Mutating a minibinder against TOM20

The target was the mitochondrial import receptor subunit TOM20, from Pezizomycotina.

Target sequence: MPSTTPSSGVQTSTIVLATLGTLTTAAFAYAVYFDYKRRSDPAFRRSLKRQQKQLSKAAKDEAVAAEKGQKEKVRQLVDEANDEGFPTDPEKTEEYFMTEVARGEQMCQDGSDPVDAALCFYKALKVYPQPRELISIYDKTVPKPILDILAEMIAVDSSIKVSAAPESEPVE

Starting binder sequence: PSRLFRIILALLLLVFRIQRKLRRAAEDGDDEEVEELRRQAREAQRAAHEAADAFVEEAEDND

All structures and effects on binding described here were computed, not measured.

In round 1, with p.Leu13Phe, p.Val15Ile and p.Asp53Asn present, predicted binding to the target appeared diminished. The variant could not be placed reliably. On the binder's first helix, Leu13 had rested against target Phe97 and Met98, and Val15 against target Tyr128; on its second, Asp53 had formed a salt bridge with target Lys140. Added bulk or the lost charge could have been responsible. The starting design remained the baseline, the design to beat.

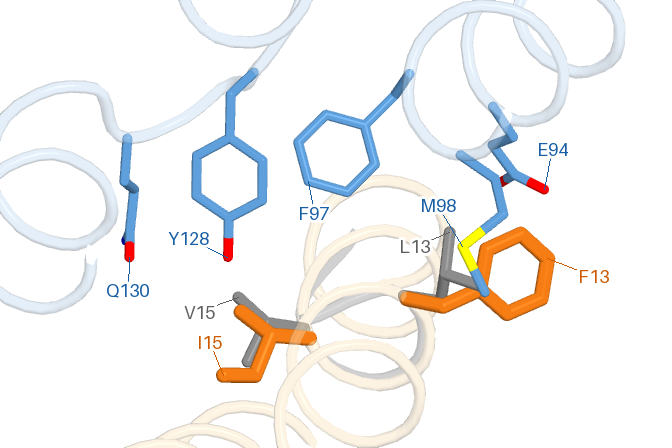
Binder p.Leu13Phe and p.Val15Ile near target Phe97, Met98 and Tyr128, with old side chains gray, new ones orange and target residues blue. Throughout, dashed lines are the polar contacts of just the one model drawn; some don't hold up in repeat predictions, and the text doesn't count them.

Following p.Leu12Phe in round 2, the binder was predicted to bind more weakly. Binder Leu12 had nestled among target Phe97, Tyr128, Leu134 and Ile137, with a backbone hydrogen bond to Tyr128. The variant's position was uncertain, perhaps because a rigid ring suited this hydrophobic pocket less well than leucine. Leucine stayed.

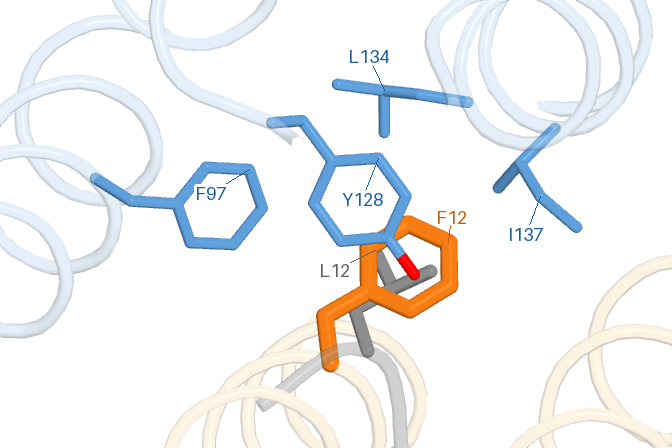
Binder p.Leu12Phe with target Phe97, Tyr128, Leu134 and Ile137.

The p.Ile8Phe variant of round 3 lost predicted affinity and was dropped. Ile8, on the binder's first helix, had only grazed target Ile137 and Thr141. No dependable arrangement emerged for the variant, but a broad ring may have been hard to accommodate there.

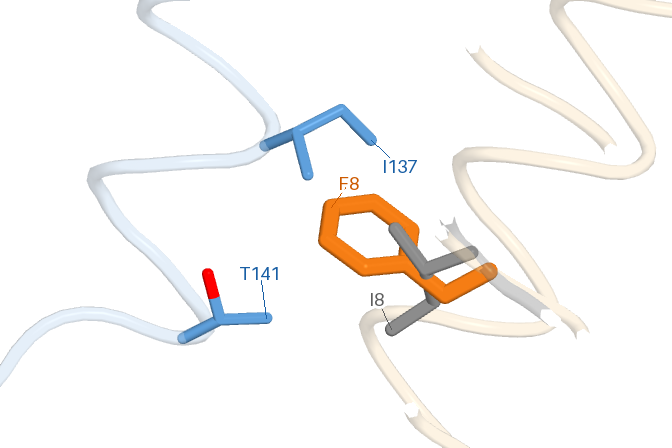
Binder p.Ile8Phe, laid onto the earlier pose, near target Ile137 and Thr141.

In round 4, modeling suggested that, upon p.Ile8Glu, the binder lost affinity for the target. Again its placement was unreliable. A charge beside target Ile137 would plausibly be costly to shield from water, even at so light a contact. The baseline kept isoleucine.

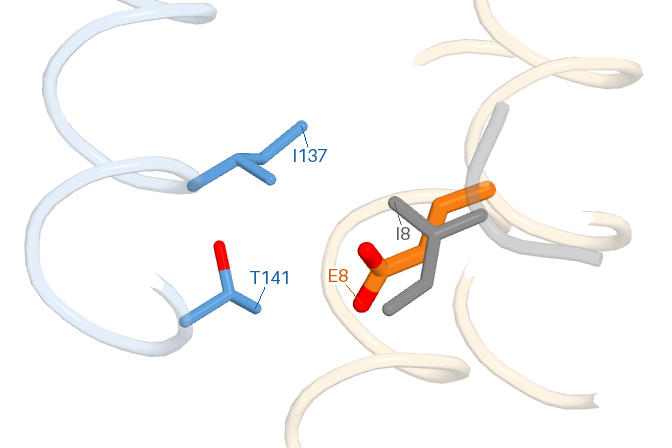
Binder p.Ile8Glu near target Ile137 and Thr141.

Predicted binding after p.Leu9Val in round 5 remained comparable. On the binder's first helix, valine lay against target Val101 just as leucine had, so the shorter hydrophobic side chain apparently sufficed. With nothing gained, it was not adopted.

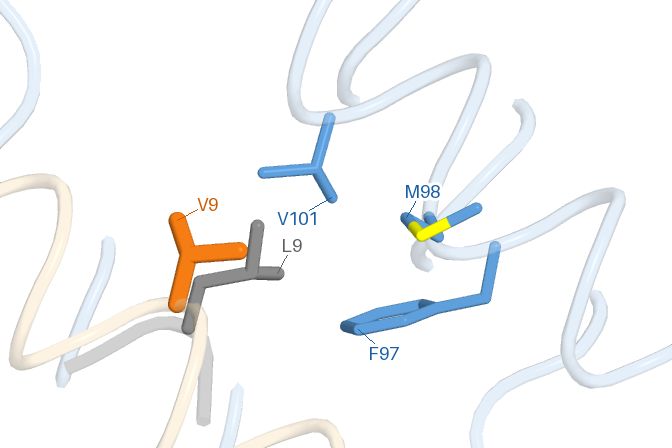
Binder p.Leu9Val with target Phe97, Met98 and Val101.

In the presence of p.Ala48Leu in round 6, modeled binding appeared unaffected. On the binder's second helix, leucine turned a glancing contact with target Ile137 into a fuller one. The additional hydrophobic contact did not translate into a benefit, and the baseline was unchanged.

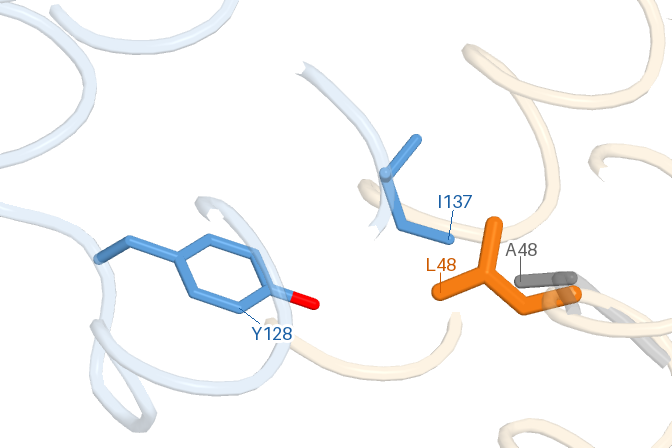
Binder p.Ala48Leu near target Tyr128 and Ile137, with the old binder laid onto the new pose.

Following p.Ala52Ile in round 7, the binder was expected to bind more weakly. Binder Ala52, one helical turn further along, had sat against target Lys140. The variant found no convincing position, possibly because the helices approached too closely for a branched side chain. It was discarded.

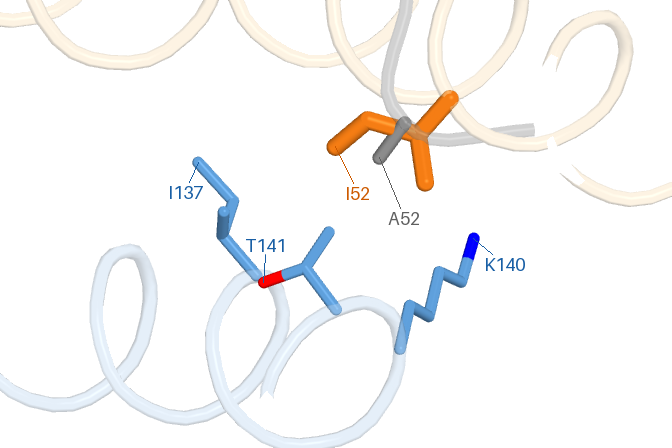
Binder p.Ala52Ile with target Ile137, Lys140 and Thr141.

The p.His49Leu variant of round 8 kept its predicted affinity. Binder His49 had leaned on target Ile137, whereas leucine only brushed Ile137 and Lys140. Elsewhere, binder Leu9, Leu13 and Asp53 gained contacts with target Met98, Glu94 and Lys140, respectively, which may have compensated. Histidine was retained.

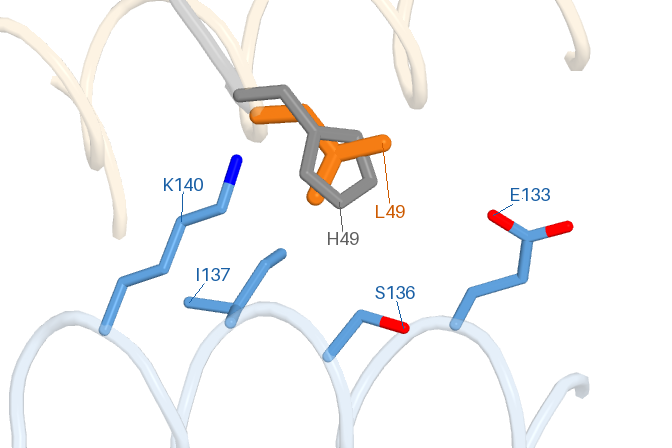
Binder p.His49Leu with target Glu133, Ser136, Ile137 and Lys140.

In round 9, modeling suggested that, upon p.Gln45Val, the binder retained its affinity. Gln45, on the binder's second helix, had hydrogen-bonded to target Gln130 and lain against target Glu133. Valine preserved only the Glu133 contact, suggesting that the hydrogen bond was dispensable in this design. The baseline stood.

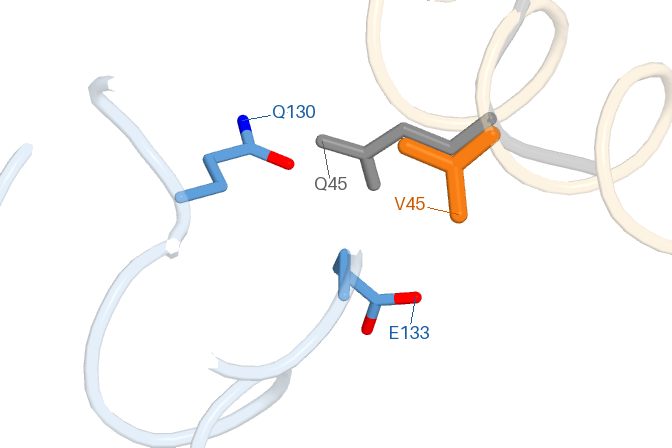
Binder p.Gln45Val near target Gln130 and Glu133, with the old binder laid onto the new pose.

Predicted binding after p.Ala52Glu in round 10 deteriorated. Glutamate might in principle have paired with target Lys140, but no trustworthy complex emerged. Since both a hydrophobic and a charged replacement had fared worse, limited space was the simplest inference, and the binder kept Ala52.

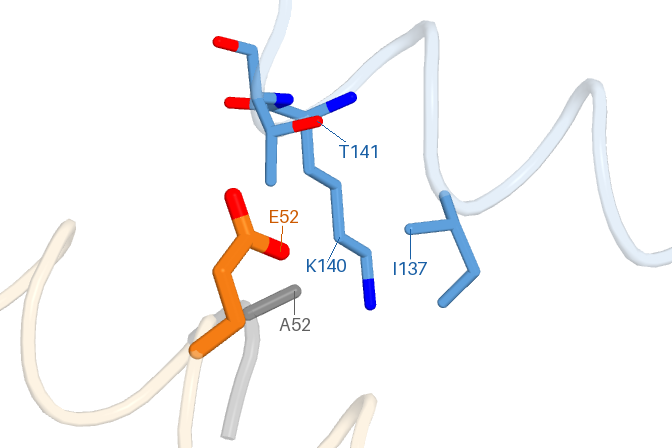
Binder p.Ala52Glu, laid onto the earlier pose, near target Ile137, Lys140 and Thr141.

In the presence of p.Leu12Tyr and p.Val15Arg in round 11, computed binding appeared diminished, and the binder's placement was doubtful. Both original residues had contacted target Tyr128. Tyrosine may have repeated the difficulty of a ring at binder position 12, while arginine put a charge where a small hydrophobic group had been. Their effects could not be separated, and neither was kept.

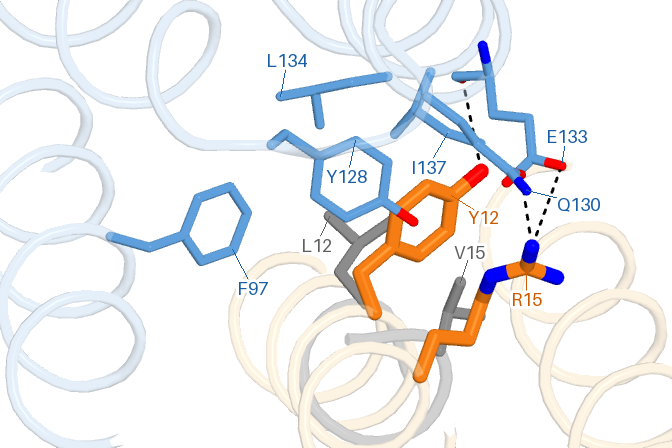
Binder p.Leu12Tyr and p.Val15Arg with target Phe97, Tyr128, Gln130 and Ile137.

Following p.Phe16Met in round 12, the binder was predicted to bind more strongly. Phe16, on the binder's first helix, had spanned target Thr93, Glu94 and Phe97 on a helix and Val127, Tyr128 and Pro129 around a loop. Methionine kept all but Val127. Binder Leu9 also reached target Phe97 and Met98, and binder Leu13 reached target Glu94, so the slimmer, flexible side chain may have let the whole helix settle better. This variant became the baseline.

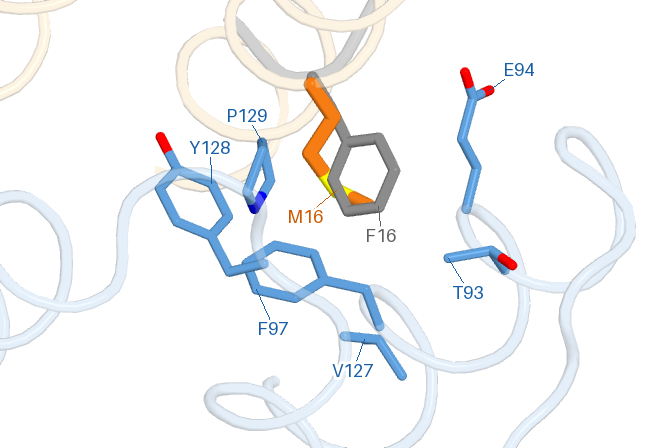
Binder p.Phe16Met with target Thr93, Glu94, Phe97, Val127, Tyr128 and Pro129.

The variant of round 13, carrying p.Leu12Val, p.Arg20Ser and p.Phe55His, lost predicted affinity and could not be positioned with confidence. In the baseline, binder Leu12 had contacted target Phe97, Tyr128 and Leu134, binder Arg20 had met target Pro90, and binder Phe55 had covered target Thr141. Smaller or more polar side chains may have weakened any of these contacts. All three mutations were set aside.

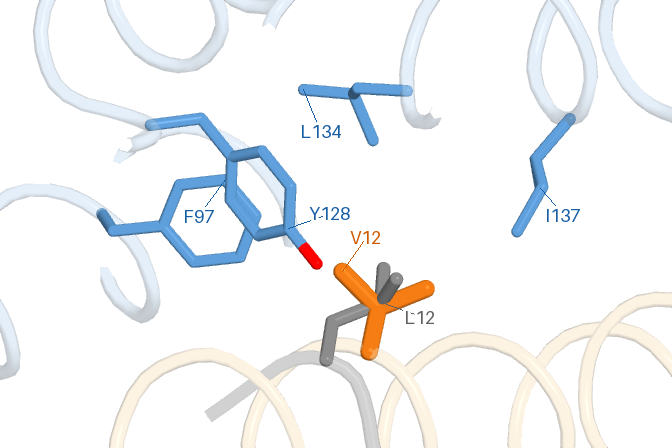
Binder p.Leu12Val with target Phe97, Tyr128, Leu134 and Ile137.

In round 14, modeling suggested that, upon p.Ile18Leu, p.Ala41Leu and p.Phe55Tyr, the binder gained affinity. Tyr55, on the binder's second helix, preserved the contact with target Thr141 and added a hydrogen bond to target Glu105, which phenylalanine's bare ring could not make. Binder Leu41 lightly touched target Gln130, while position 18 still had no lasting target contact. The hydrogen bond was a plausible contributor, but was never tested alone. All three entered the baseline.

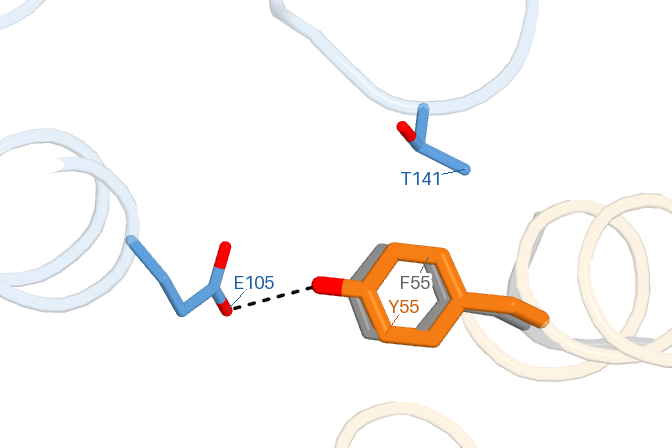
Binder p.Phe55Tyr with target Glu105 and Thr141.

Predicted binding after p.Gln19Val in round 15 improved. Gln19, on the binder's first helix, had rested on target Pro129 and hydrogen-bonded to target Gln130. Valine gave up that bond and sat against both residues. A compact hydrophobic group may have suited this loop better than a flexible amide that could bond equally well to water. The mutation was carried forward.

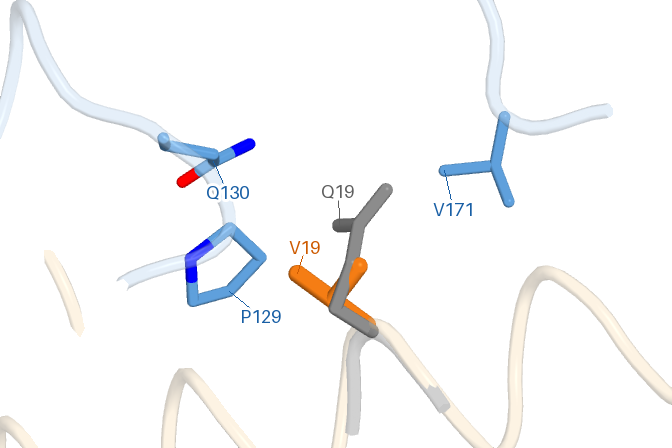
Binder p.Gln19Val with target Pro129 and Gln130.

In the presence of p.Pro1Ala, p.Leu12Phe and p.Arg20Phe in round 16, predicted binding appeared greatly diminished. Binder position 1 skimmed target Gln109 before and after. Binder Phe12 kept leucine's contacts and added target Ile137, although this mutation alone had fared worse in round 2. Binder Phe20 still met target Pro90 but lost arginine's contact and salt bridge with target Glu94. Poor fit at position 12 and the lost charge pair could both have contributed. The baseline was unchanged.

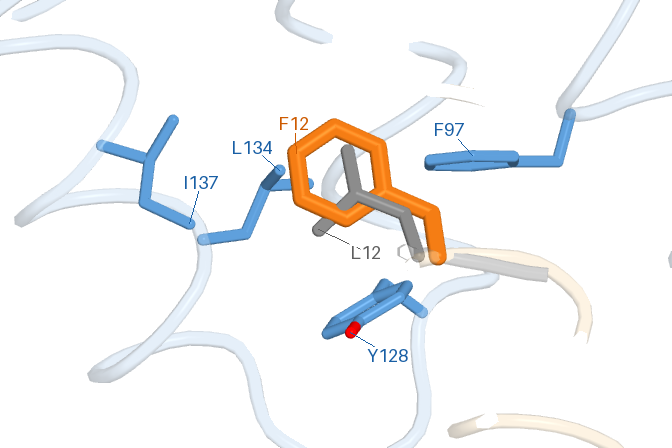
Binder p.Leu12Phe with target Phe97, Tyr128, Leu134 and Ile137.

Following p.Gln45Asn and p.Ala59Leu in round 17, the binder was expected to bind more strongly. Binder Asn45 kept the hydrogen bond to target Gln130 and the contact with target Glu133, while binder Leu59 newly grazed target Gln109. Binder Leu41 and Tyr55 also settled against target Gln130 and Glu105, respectively. The second helix may have become better seated, though neither mutation could be credited individually. Both joined the baseline.

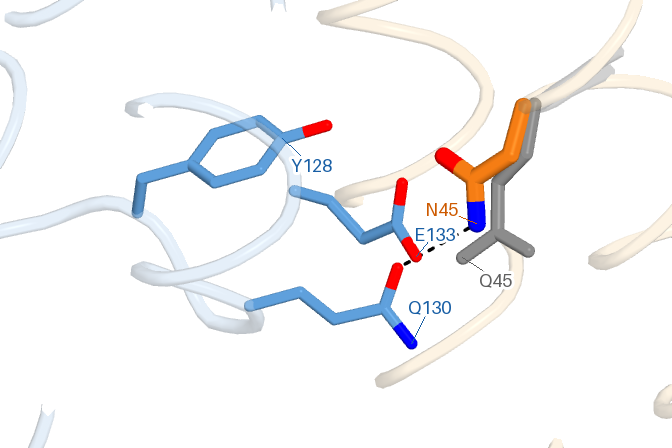
Binder p.Gln45Asn with target Tyr128, Gln130 and Glu133.

The p.Ile8Met variant of round 18 gained predicted affinity and was adopted. Methionine lightly touched target Thr141 as well as Ile137. Binder His49 gained a hydrogen bond to target Glu133, while binder Leu12 lost contact with target Leu134. These shifts did not clearly explain the gain, but an uncharged, flexible chain may have fitted where a ring or a charge had not in the starting design.

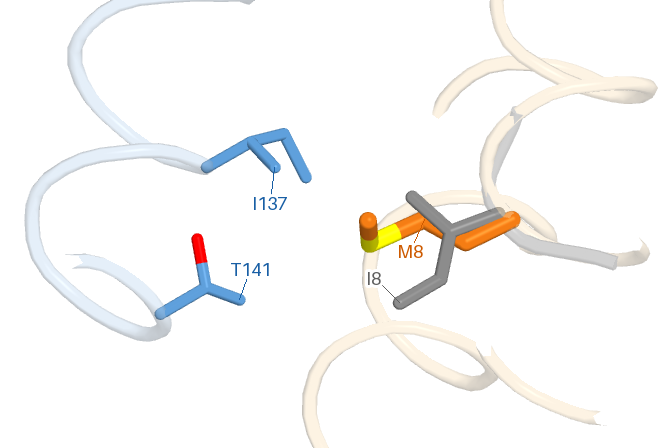
Binder p.Ile8Met with target Ile137 and Thr141.

This design was the best overall, with a confidently modeled interface and far better predicted binding than the start. It carried p.Ile8Met, p.Phe16Met, p.Ile18Leu, p.Gln19Val, p.Ala41Leu, p.Gln45Asn, p.Phe55Tyr and p.Ala59Leu.

Final binder sequence: PSRLFRIMLALLLLVMRLVRKLRRAAEDGDDEEVEELRRQLREANRAAHEAADAYVEELEDND

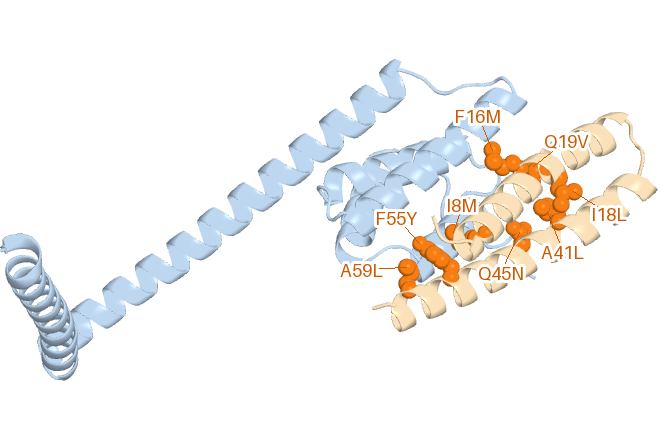
The final complex, with the target pale blue, the binder pale orange and side chains that differ from the start as orange spheres.

The predictions favored a first helix that presented mostly moderate-sized hydrophobic side chains to target Phe97, Met98, Val101 and the Tyr128 to Gln130 loop. In the binder, that meant leucine at 12, methionine at 8 and 16, and valine at 19, supported by Phe5, Leu9, Leu13 and Val15. Binder Arg17 and Arg20 supplied salt bridges to target Glu94, though neither was tested alone.

On the binder's second helix, the predictions favored a small residue at 52, near target Ile137 and Lys140. The best design also paired binder Tyr55 with target Glu105, Asp53 with target Lys140, Asn45 with target Gln130, and His49 with target Glu133, Ser136 and Lys140, although positions 45 and 49 had earlier tolerated hydrophobic replacements. The changes to avoid, by these predictions, were a ring at binder position 8 or 12, a negative charge at 8, and added bulk at 52.